Side-chain replacements in a minibinder against ribosomal protein bS6

The target was small ribosomal subunit protein bS6 from Salinispora arenicola.

Target sequence: MRHYEIMVILDSSLEERTVAPSLDTYLNVIRTAGGSVEKTDVWGRRRLAYEIDKKTEGIYAVIDLQATPAAVAELERQLRLNESVLRTKVIRPEVR

Starting binder: SPEVERLVREFRRVFDLFRRATDPGEKRGYRNRLRRLYRQIYRRSSNRLPIFEVAFMLQDAYRD

Backbone model:
Amino acid sequence: MRHYEIMVILDSSLEERTVAPSLDTYLNVIRTAGGSVEKTDVWGRRRLAYEIDKKTEGIYAVIDLQATPAAVAELERQLRLNESVLRTKVIRPEVR
Amino acid sequence: SPEVERLVREFRRVFDLFRRATDPGEKRGYRNRLRRLYRQIYRRSSNRLPIFEVAFMLQDAYRD
Repeated sequence: MRHYEIMVILDSSLEERTVAPSLDTYLNVIRTAGGSVEKTDVWGRRRLAYEIDKKTEGIYAVIDLQATPAAVAELERQLRLNESVLRTKVIRPEVR
Repeated sequence: SPEVERLVREFRRVFDLFRRATDPGEKRGYRNRLRRLYRQIYRRSSNRLPIFEVAFMLQDAYRD
């Protein structure tokens, strides 16, 4: 098990308070593989750093995980099938 | 962090150059520079947002 962070950018047309419950459904991929979800932090609607799919804003959410690499890859794959998910990025925090 | 803010500004400037470039050699050079800047930002930032924002831009630089 390793510590991962995943940031998800979702369509800004979604209602912000539904984001965490919706993501929690996907996070069962992590739990089923024996991992854990340490935190789901919805940062809210924000201006994007650059235009994505002709959009200038999105809803940012950051999830802290303890998981295997395979479980994280599957989570990201499933998230990207959702049309409301604009982007995903997984980062392994390293000692700095 | 003023240092991280400076690095992010430079990252954005190089990303704009990358998007405007048409020569494959120039694009490769800008991608390399973006990777180096990303590593510097990653190593120095105590805040996750700047890391993820530049990570998204870097990811998209390899989609084109």

All structures and binding outcomes here were computed predictions, and nothing was measured experimentally.

Tyr42Arg + Ser45Ala left predicted affinity about level, so the starting binder remained the working design. In helix 2, Arg42 kept the tyrosine's hydrogen bond to the target's Arg92 backbone but lost its contacts with Ile91, Glu94 and Arg96. The binder's Gln59 gained a hydrogen bond to target Arg80, perhaps compensating.

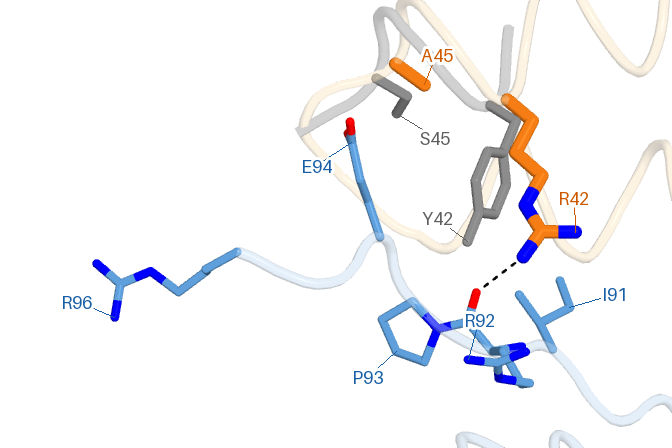
Tyr42Arg + Ser45Ala is shown near target Ile91, Arg92 and Arg96, with old side chains gray, new ones orange and target residues blue. Only one of the repeated predictions is pictured each time, with dashes for its possible hydrogen bonds; only those that persist from model to model count as bonds in the text.

Arg39Trp + Tyr42Arg + Glu53Asp gave a predicted gain and became the working design. Arg39 had lacked a stable partner, whereas Trp39 lay against target Val95, and Arg42 hydrogen-bonded to the target backbone at Arg92 and Val95. Asp53 kept the contact with target Ala49. Covering valine with an aromatic ring plausibly helped, though no replacement was tested alone.

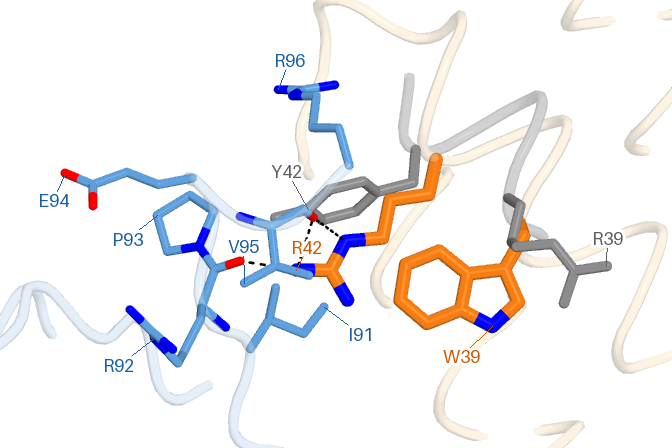
Tyr42Arg and Arg39Trp are shown beside target residues Ile91 through Arg96.

Phe18His + Asp53Glu made little predicted difference and was not kept. The longer Glu53 reached target Tyr60 with a hydrogen bond, but the binder's Arg12 lost its bond to the target's Ala49 backbone, possibly an even trade. Position 18 stayed off the interface.

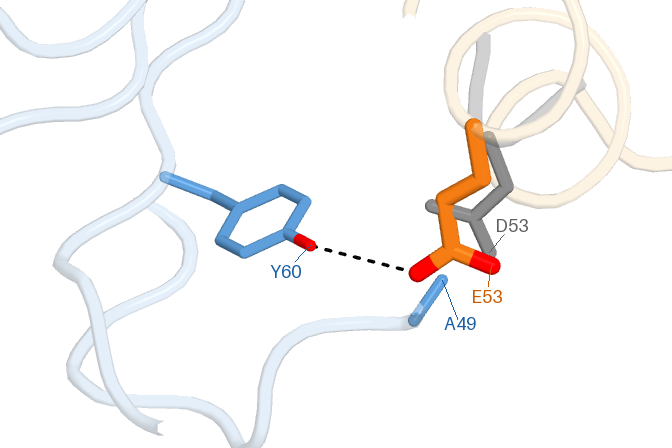
Asp53Glu is shown with target Ala49 and Tyr60.

With Arg42Tyr + Asn47Asp + Asp53Glu, predicted affinity decreased. Tyr42 rested on target Ile91 and Glu94 again but lacked arginine's hydrogen bond to the Val95 backbone, and binder Gln59 let go of target Arg80. Either loss may have mattered. Asp47, in the loop, found no partner.

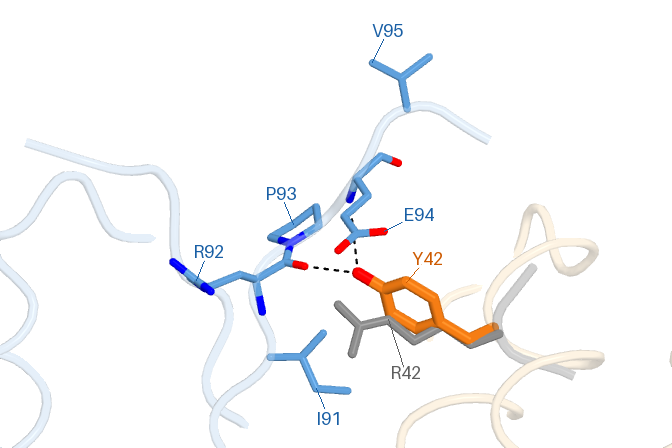
Arg42Tyr is shown along target residues Ile91 through Val95.

Phe11Ala + Ile51Val + Phe52Val was predicted to be roughly neutral and was set aside. In helix 3, Phe52 had touched target Glu5, Ile6, Met7, Lys89 and Ile91. The smaller valine kept Met7 and met the target's Trp43 and Tyr60 instead, suggesting an alternative hydrophobic fit. Positions 11 and 51 had little contact to lose.

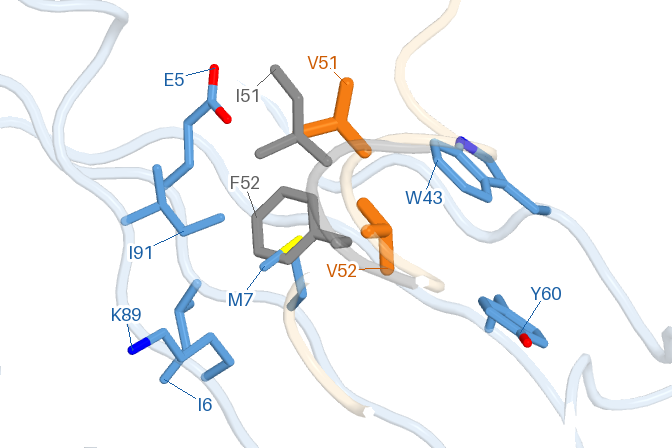
Phe52Val and Ile51Val are shown near target Met7, Trp43, Tyr60 and Ile91.

Arg20Ala + Pro50Ile was expected to help, and both replacements entered the working design. The contacts did not explain this, since neither position engaged the target before or after. Proline lacks the backbone amide hydrogen used in helical bonding, so its removal may have steadied helix 3.

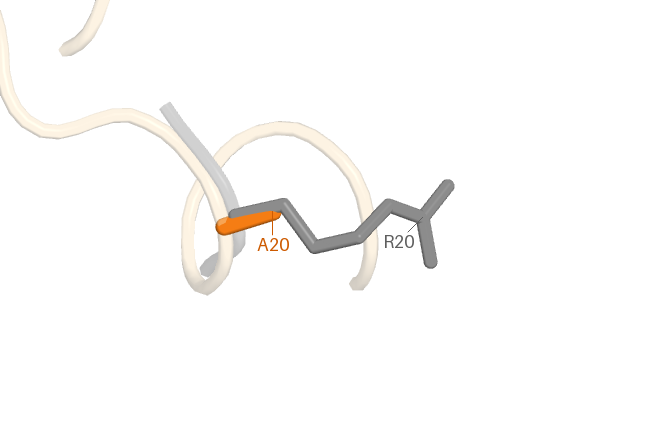
Arg20Ala is shown with no target residue close enough to draw.

A slight predicted gain followed Ser46Thr + Asp60Glu, which was also carried forward. Thr46 grazed target Arg96 from the loop. Glu60 retained aspartate's salt bridge to target Arg87 and its packing against target Tyr50, but lost the hydrogen bond to that tyrosine. These contacts offered no clear reason for the improvement.

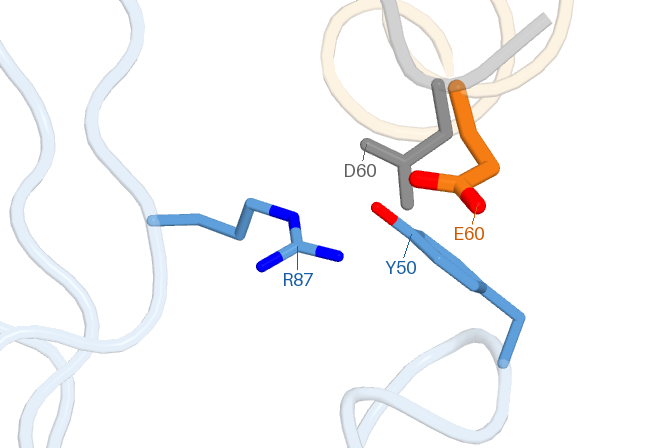
Asp60Glu is shown with target Tyr50 and Arg87.

Arg42Tyr + Ile51Trp produced a large predicted loss. Trp51 settled against target Arg96, while the binder's Trp39 lost both Val95 and Arg96 on the target. Tyr42 also lacked the bond to the Val95 backbone. The added bulk may have rearranged the target's C-terminal tail.

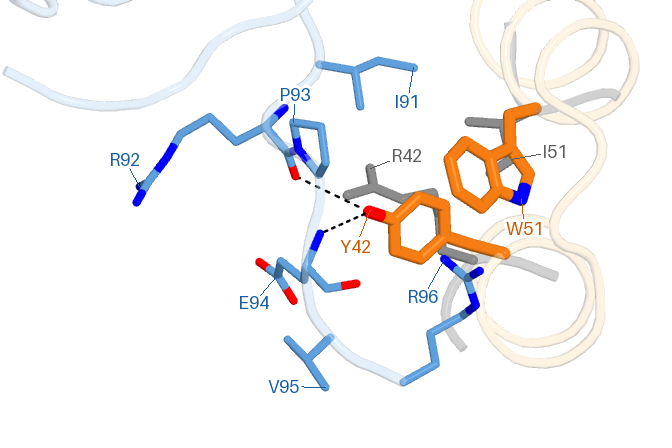
Arg42Tyr + Ile51Trp is shown beside target residues Ile91 through Arg96.

Predicted affinity fell sharply with Arg43Tyr + Arg48Tyr. Early in helix 3, Arg48 had formed salt bridges with target Glu5 and Asp64. Tyrosine hydrogen-bonded to both but offered no positive charge, probably a poor exchange beside these acids. Position 43 also lost its backbone bond to target Arg96, and binder Trp39 lost its packing on target Val95 and Arg96.

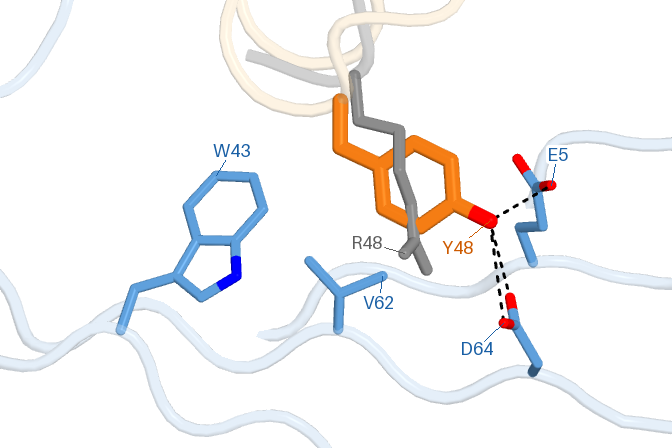
Arg48Tyr is shown among target Glu5, Trp43, Val62 and Asp64.

Thr46Trp + Arg48His + Ala55Gln was expected to hurt badly. The binder could not be placed reliably, so its new contacts were unknown. A short, mostly neutral histidine would probably not sustain Arg48's salt bridges, and glutamine may have crowded the spot where Ala55 had met target Lys89.

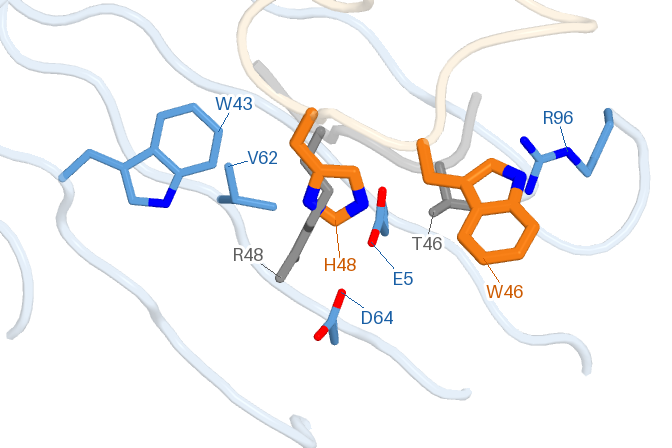
Arg48His and Thr46Trp are shown with target Glu5, Trp43, Asp64 and Arg96.

Thr46Ser + Arg63Gln came out as a predicted loss. Glutamine removed a positive charge near target Arg87, which looked favorable on paper, but only brushed that residue and target Arg80. Meanwhile Ser46 lost threonine's light touch on target Arg96, and binder Arg43 lost its backbone bond there, perhaps outweighing any relief.

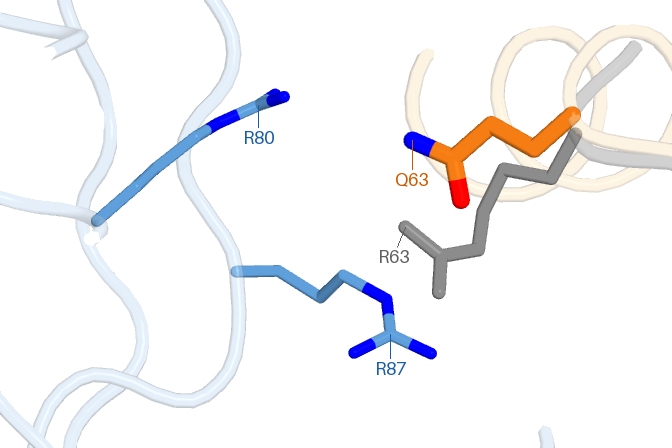
Arg63Gln is shown near target Arg80 and Arg87.

Trp39Arg + Phe52Val lowered predicted affinity. Arg39 did not replace tryptophan's packing on target Val95 and Arg96, while Val52 again shifted toward target Trp43 and Tyr60. Since that valine had been tolerated in an earlier combination, losing the tryptophan seemed the likelier cause.

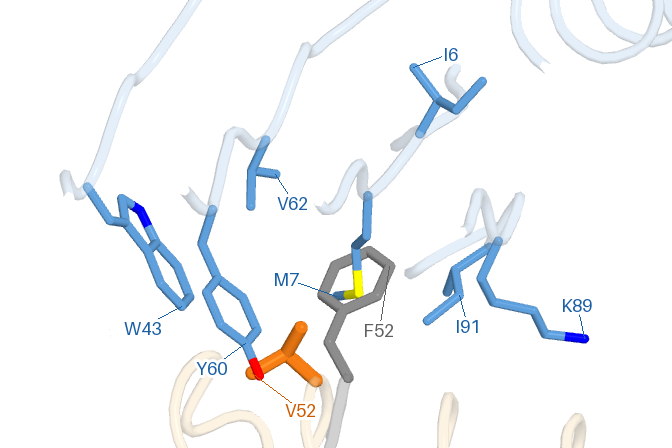
Phe52Val is shown among target Met7, Trp43, Tyr60, Lys89 and Ile91.

For Arg48Lys + Phe56Tyr, the predicted loss was large. Lysine preserved the salt bridges to target Glu5 and Asp64. Phe56 had nestled against target Met7, Ile9 and Arg87 through Lys89, but tyrosine moved toward the target's Ala49, Tyr50 and Ile52. Its hydroxyl may have been unwelcome in the original, largely nonpolar site.

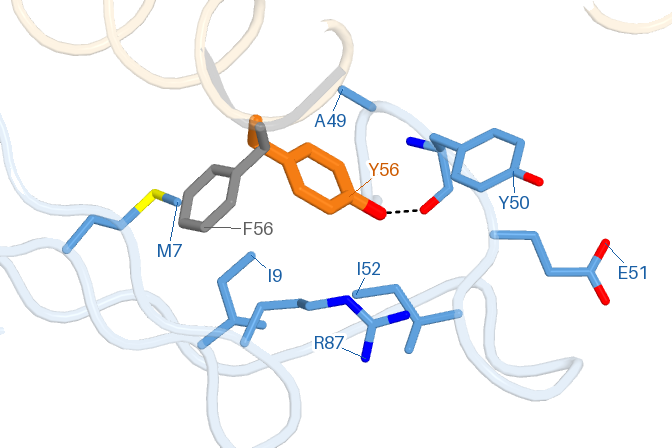
Phe56Tyr is shown with target Met7, Ile9, Tyr50, Ile52 and Arg87.

Asp53Glu + Glu60Asp was expected to hurt. Glu53 still touched target Ala49, and Asp60 recovered the hydrogen bond to target Tyr50 while keeping its salt bridge. The local contacts left the result unexplained, and an extra hydrogen bond was evidently no guarantee of improvement.

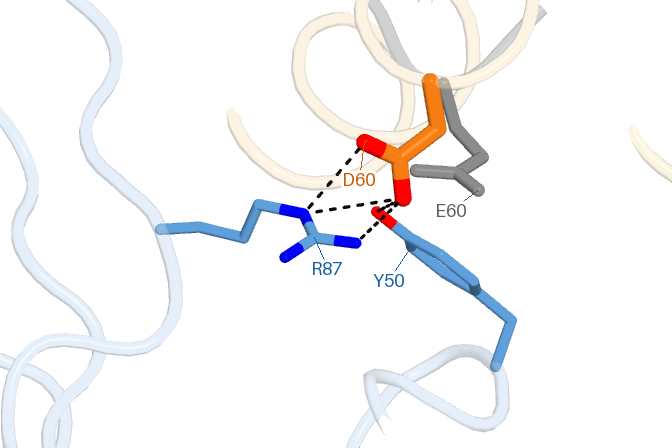
Glu60Asp is shown beside target Tyr50 and Arg87.

Phe15Tyr + Thr46Gln decreased predicted affinity steeply. In helix 1, Phe15 had leaned on target Tyr50, which the more polar tyrosine scarcely reached. Gln46 had no lasting partner, and the binder's Trp39 and Arg42 both lost target Val95, so the damage could have arisen at either site.

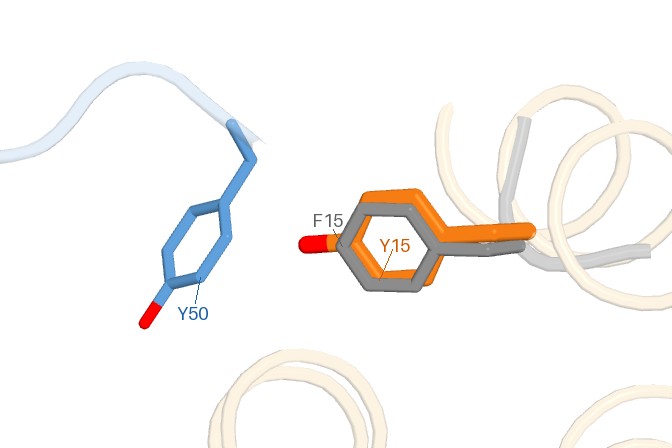
Phe15Tyr is shown with target Tyr50.

Arg48Lys + Phe52Tyr + Glu60Asp brought a predicted loss. This time lysine paired with target Glu5 but not Asp64, while Tyr52 hydrogen-bonded to Glu5 and lost target Ile6. Asp60 bonded to target Tyr50 again. Arginine's broader charged group may have spanned the acids more reliably, though its effect was not isolated.

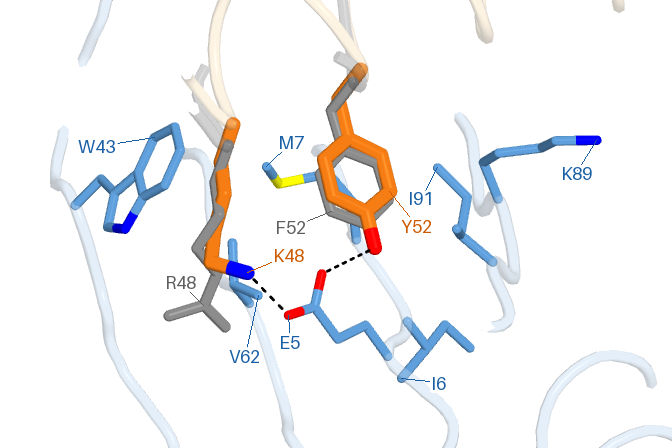
Phe52Tyr and Arg48Lys are shown near target Glu5, Met7, Trp43 and Lys89.

Glu60Ser + Arg63Glu was expected to hurt considerably. The salt bridge to target Arg87 moved from binder position 60 to 63, and the binder's Phe56 and Gln59 lost hydrogen bonds to target Tyr50 and Arg80, respectively. Moving the acid a turn along the helix may have disturbed how it sat.

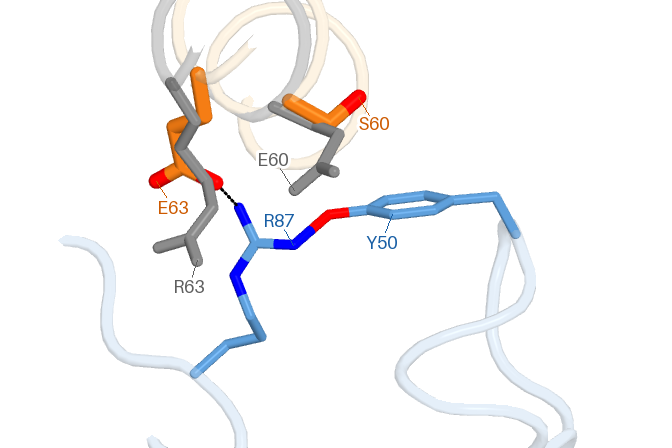
Glu60Ser + Arg63Glu is shown with target Tyr50 and Arg87.

Arg42Tyr + Leu49Arg + Arg63Leu led to a heavy predicted loss. Leu49 had fitted against target Trp43, Arg46 and Tyr60. Arginine gave up Tyr60 and put a positive charge beside Arg46, probably causing repulsion. Tyr42 lay on target Val95 and Arg96 in place of binder Trp39, and Leu63 made no stable contact.

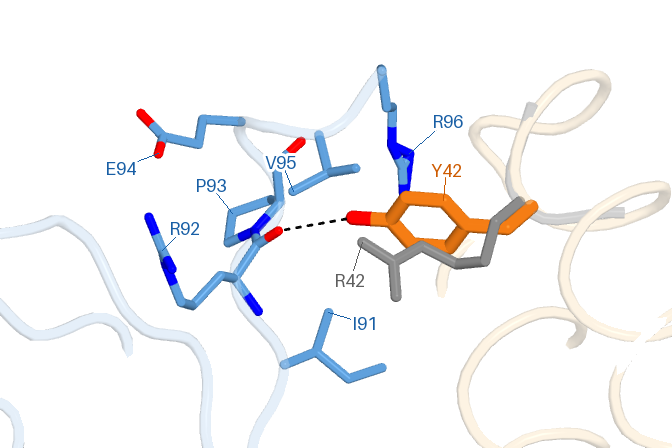
Arg42Tyr is shown against target residues Ile91 through Arg96.

Predicted affinity decreased with Arg19Tyr + Arg63Trp. Arg19 had skimmed target Tyr50 and Arg63 had sat near target Arg87, but neither aromatic replacement engaged the target. The contacts gave no clear cause for the decline.

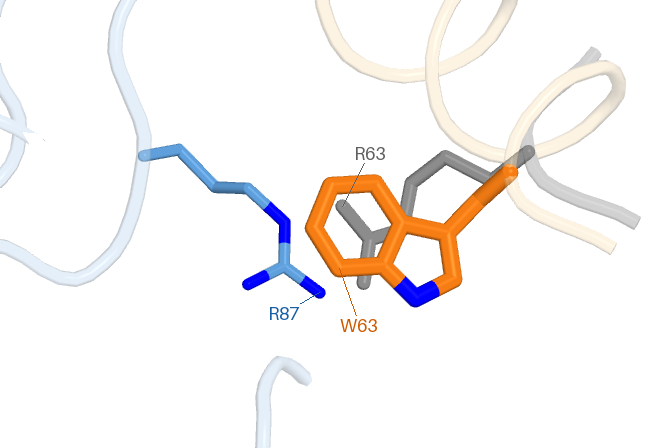
Arg63Trp is shown near target Arg87.

The best design overall carried Arg20Ala + Arg39Trp + Tyr42Arg + Ser46Thr + Pro50Ile + Glu53Asp + Asp60Glu. It showed a large predicted gain over the start, with a confidently modelled interface.

Final binder: SPEVERLVREFRRVFDLFRAATDPGEKRGYRNRLRRLYWQIRRRSTNRLIIFDVAFMLQEAYRD

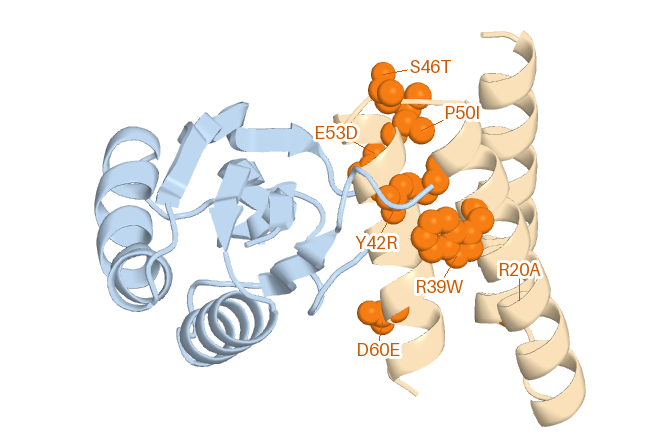
The whole final complex is shown with the target pale blue, the binder pale orange and side chains that differ from the start as orange spheres.

The predictions favored a binder that laid a hydrophobic face of helix 3 across the target's strands, with Leu49 on target Trp43 and Tyr60, and Phe52 and Phe56 around target Met7. Matching charges flanked this face: Arg48 for target Glu5 and Asp64, and Glu60 for target Arg87. Binder Phe15 supplied a nonpolar ring for target Tyr50, while the large aromatic Trp39 and hydrogen-bonding Arg42 held the target's tail. Away from the contacts, Ala20 and Ile50 were favored as a pair.

The predictions went against designs that added hydroxyls to the binder's interface phenylalanines, replaced Arg48, put a positive charge at 49, placed tryptophan at 51 or moved the acid from 60 to 63. Removing the apparent repulsion at binder Arg63 never produced a predicted gain either. All of these replacements came in combinations, so each single-position preference remained an inference.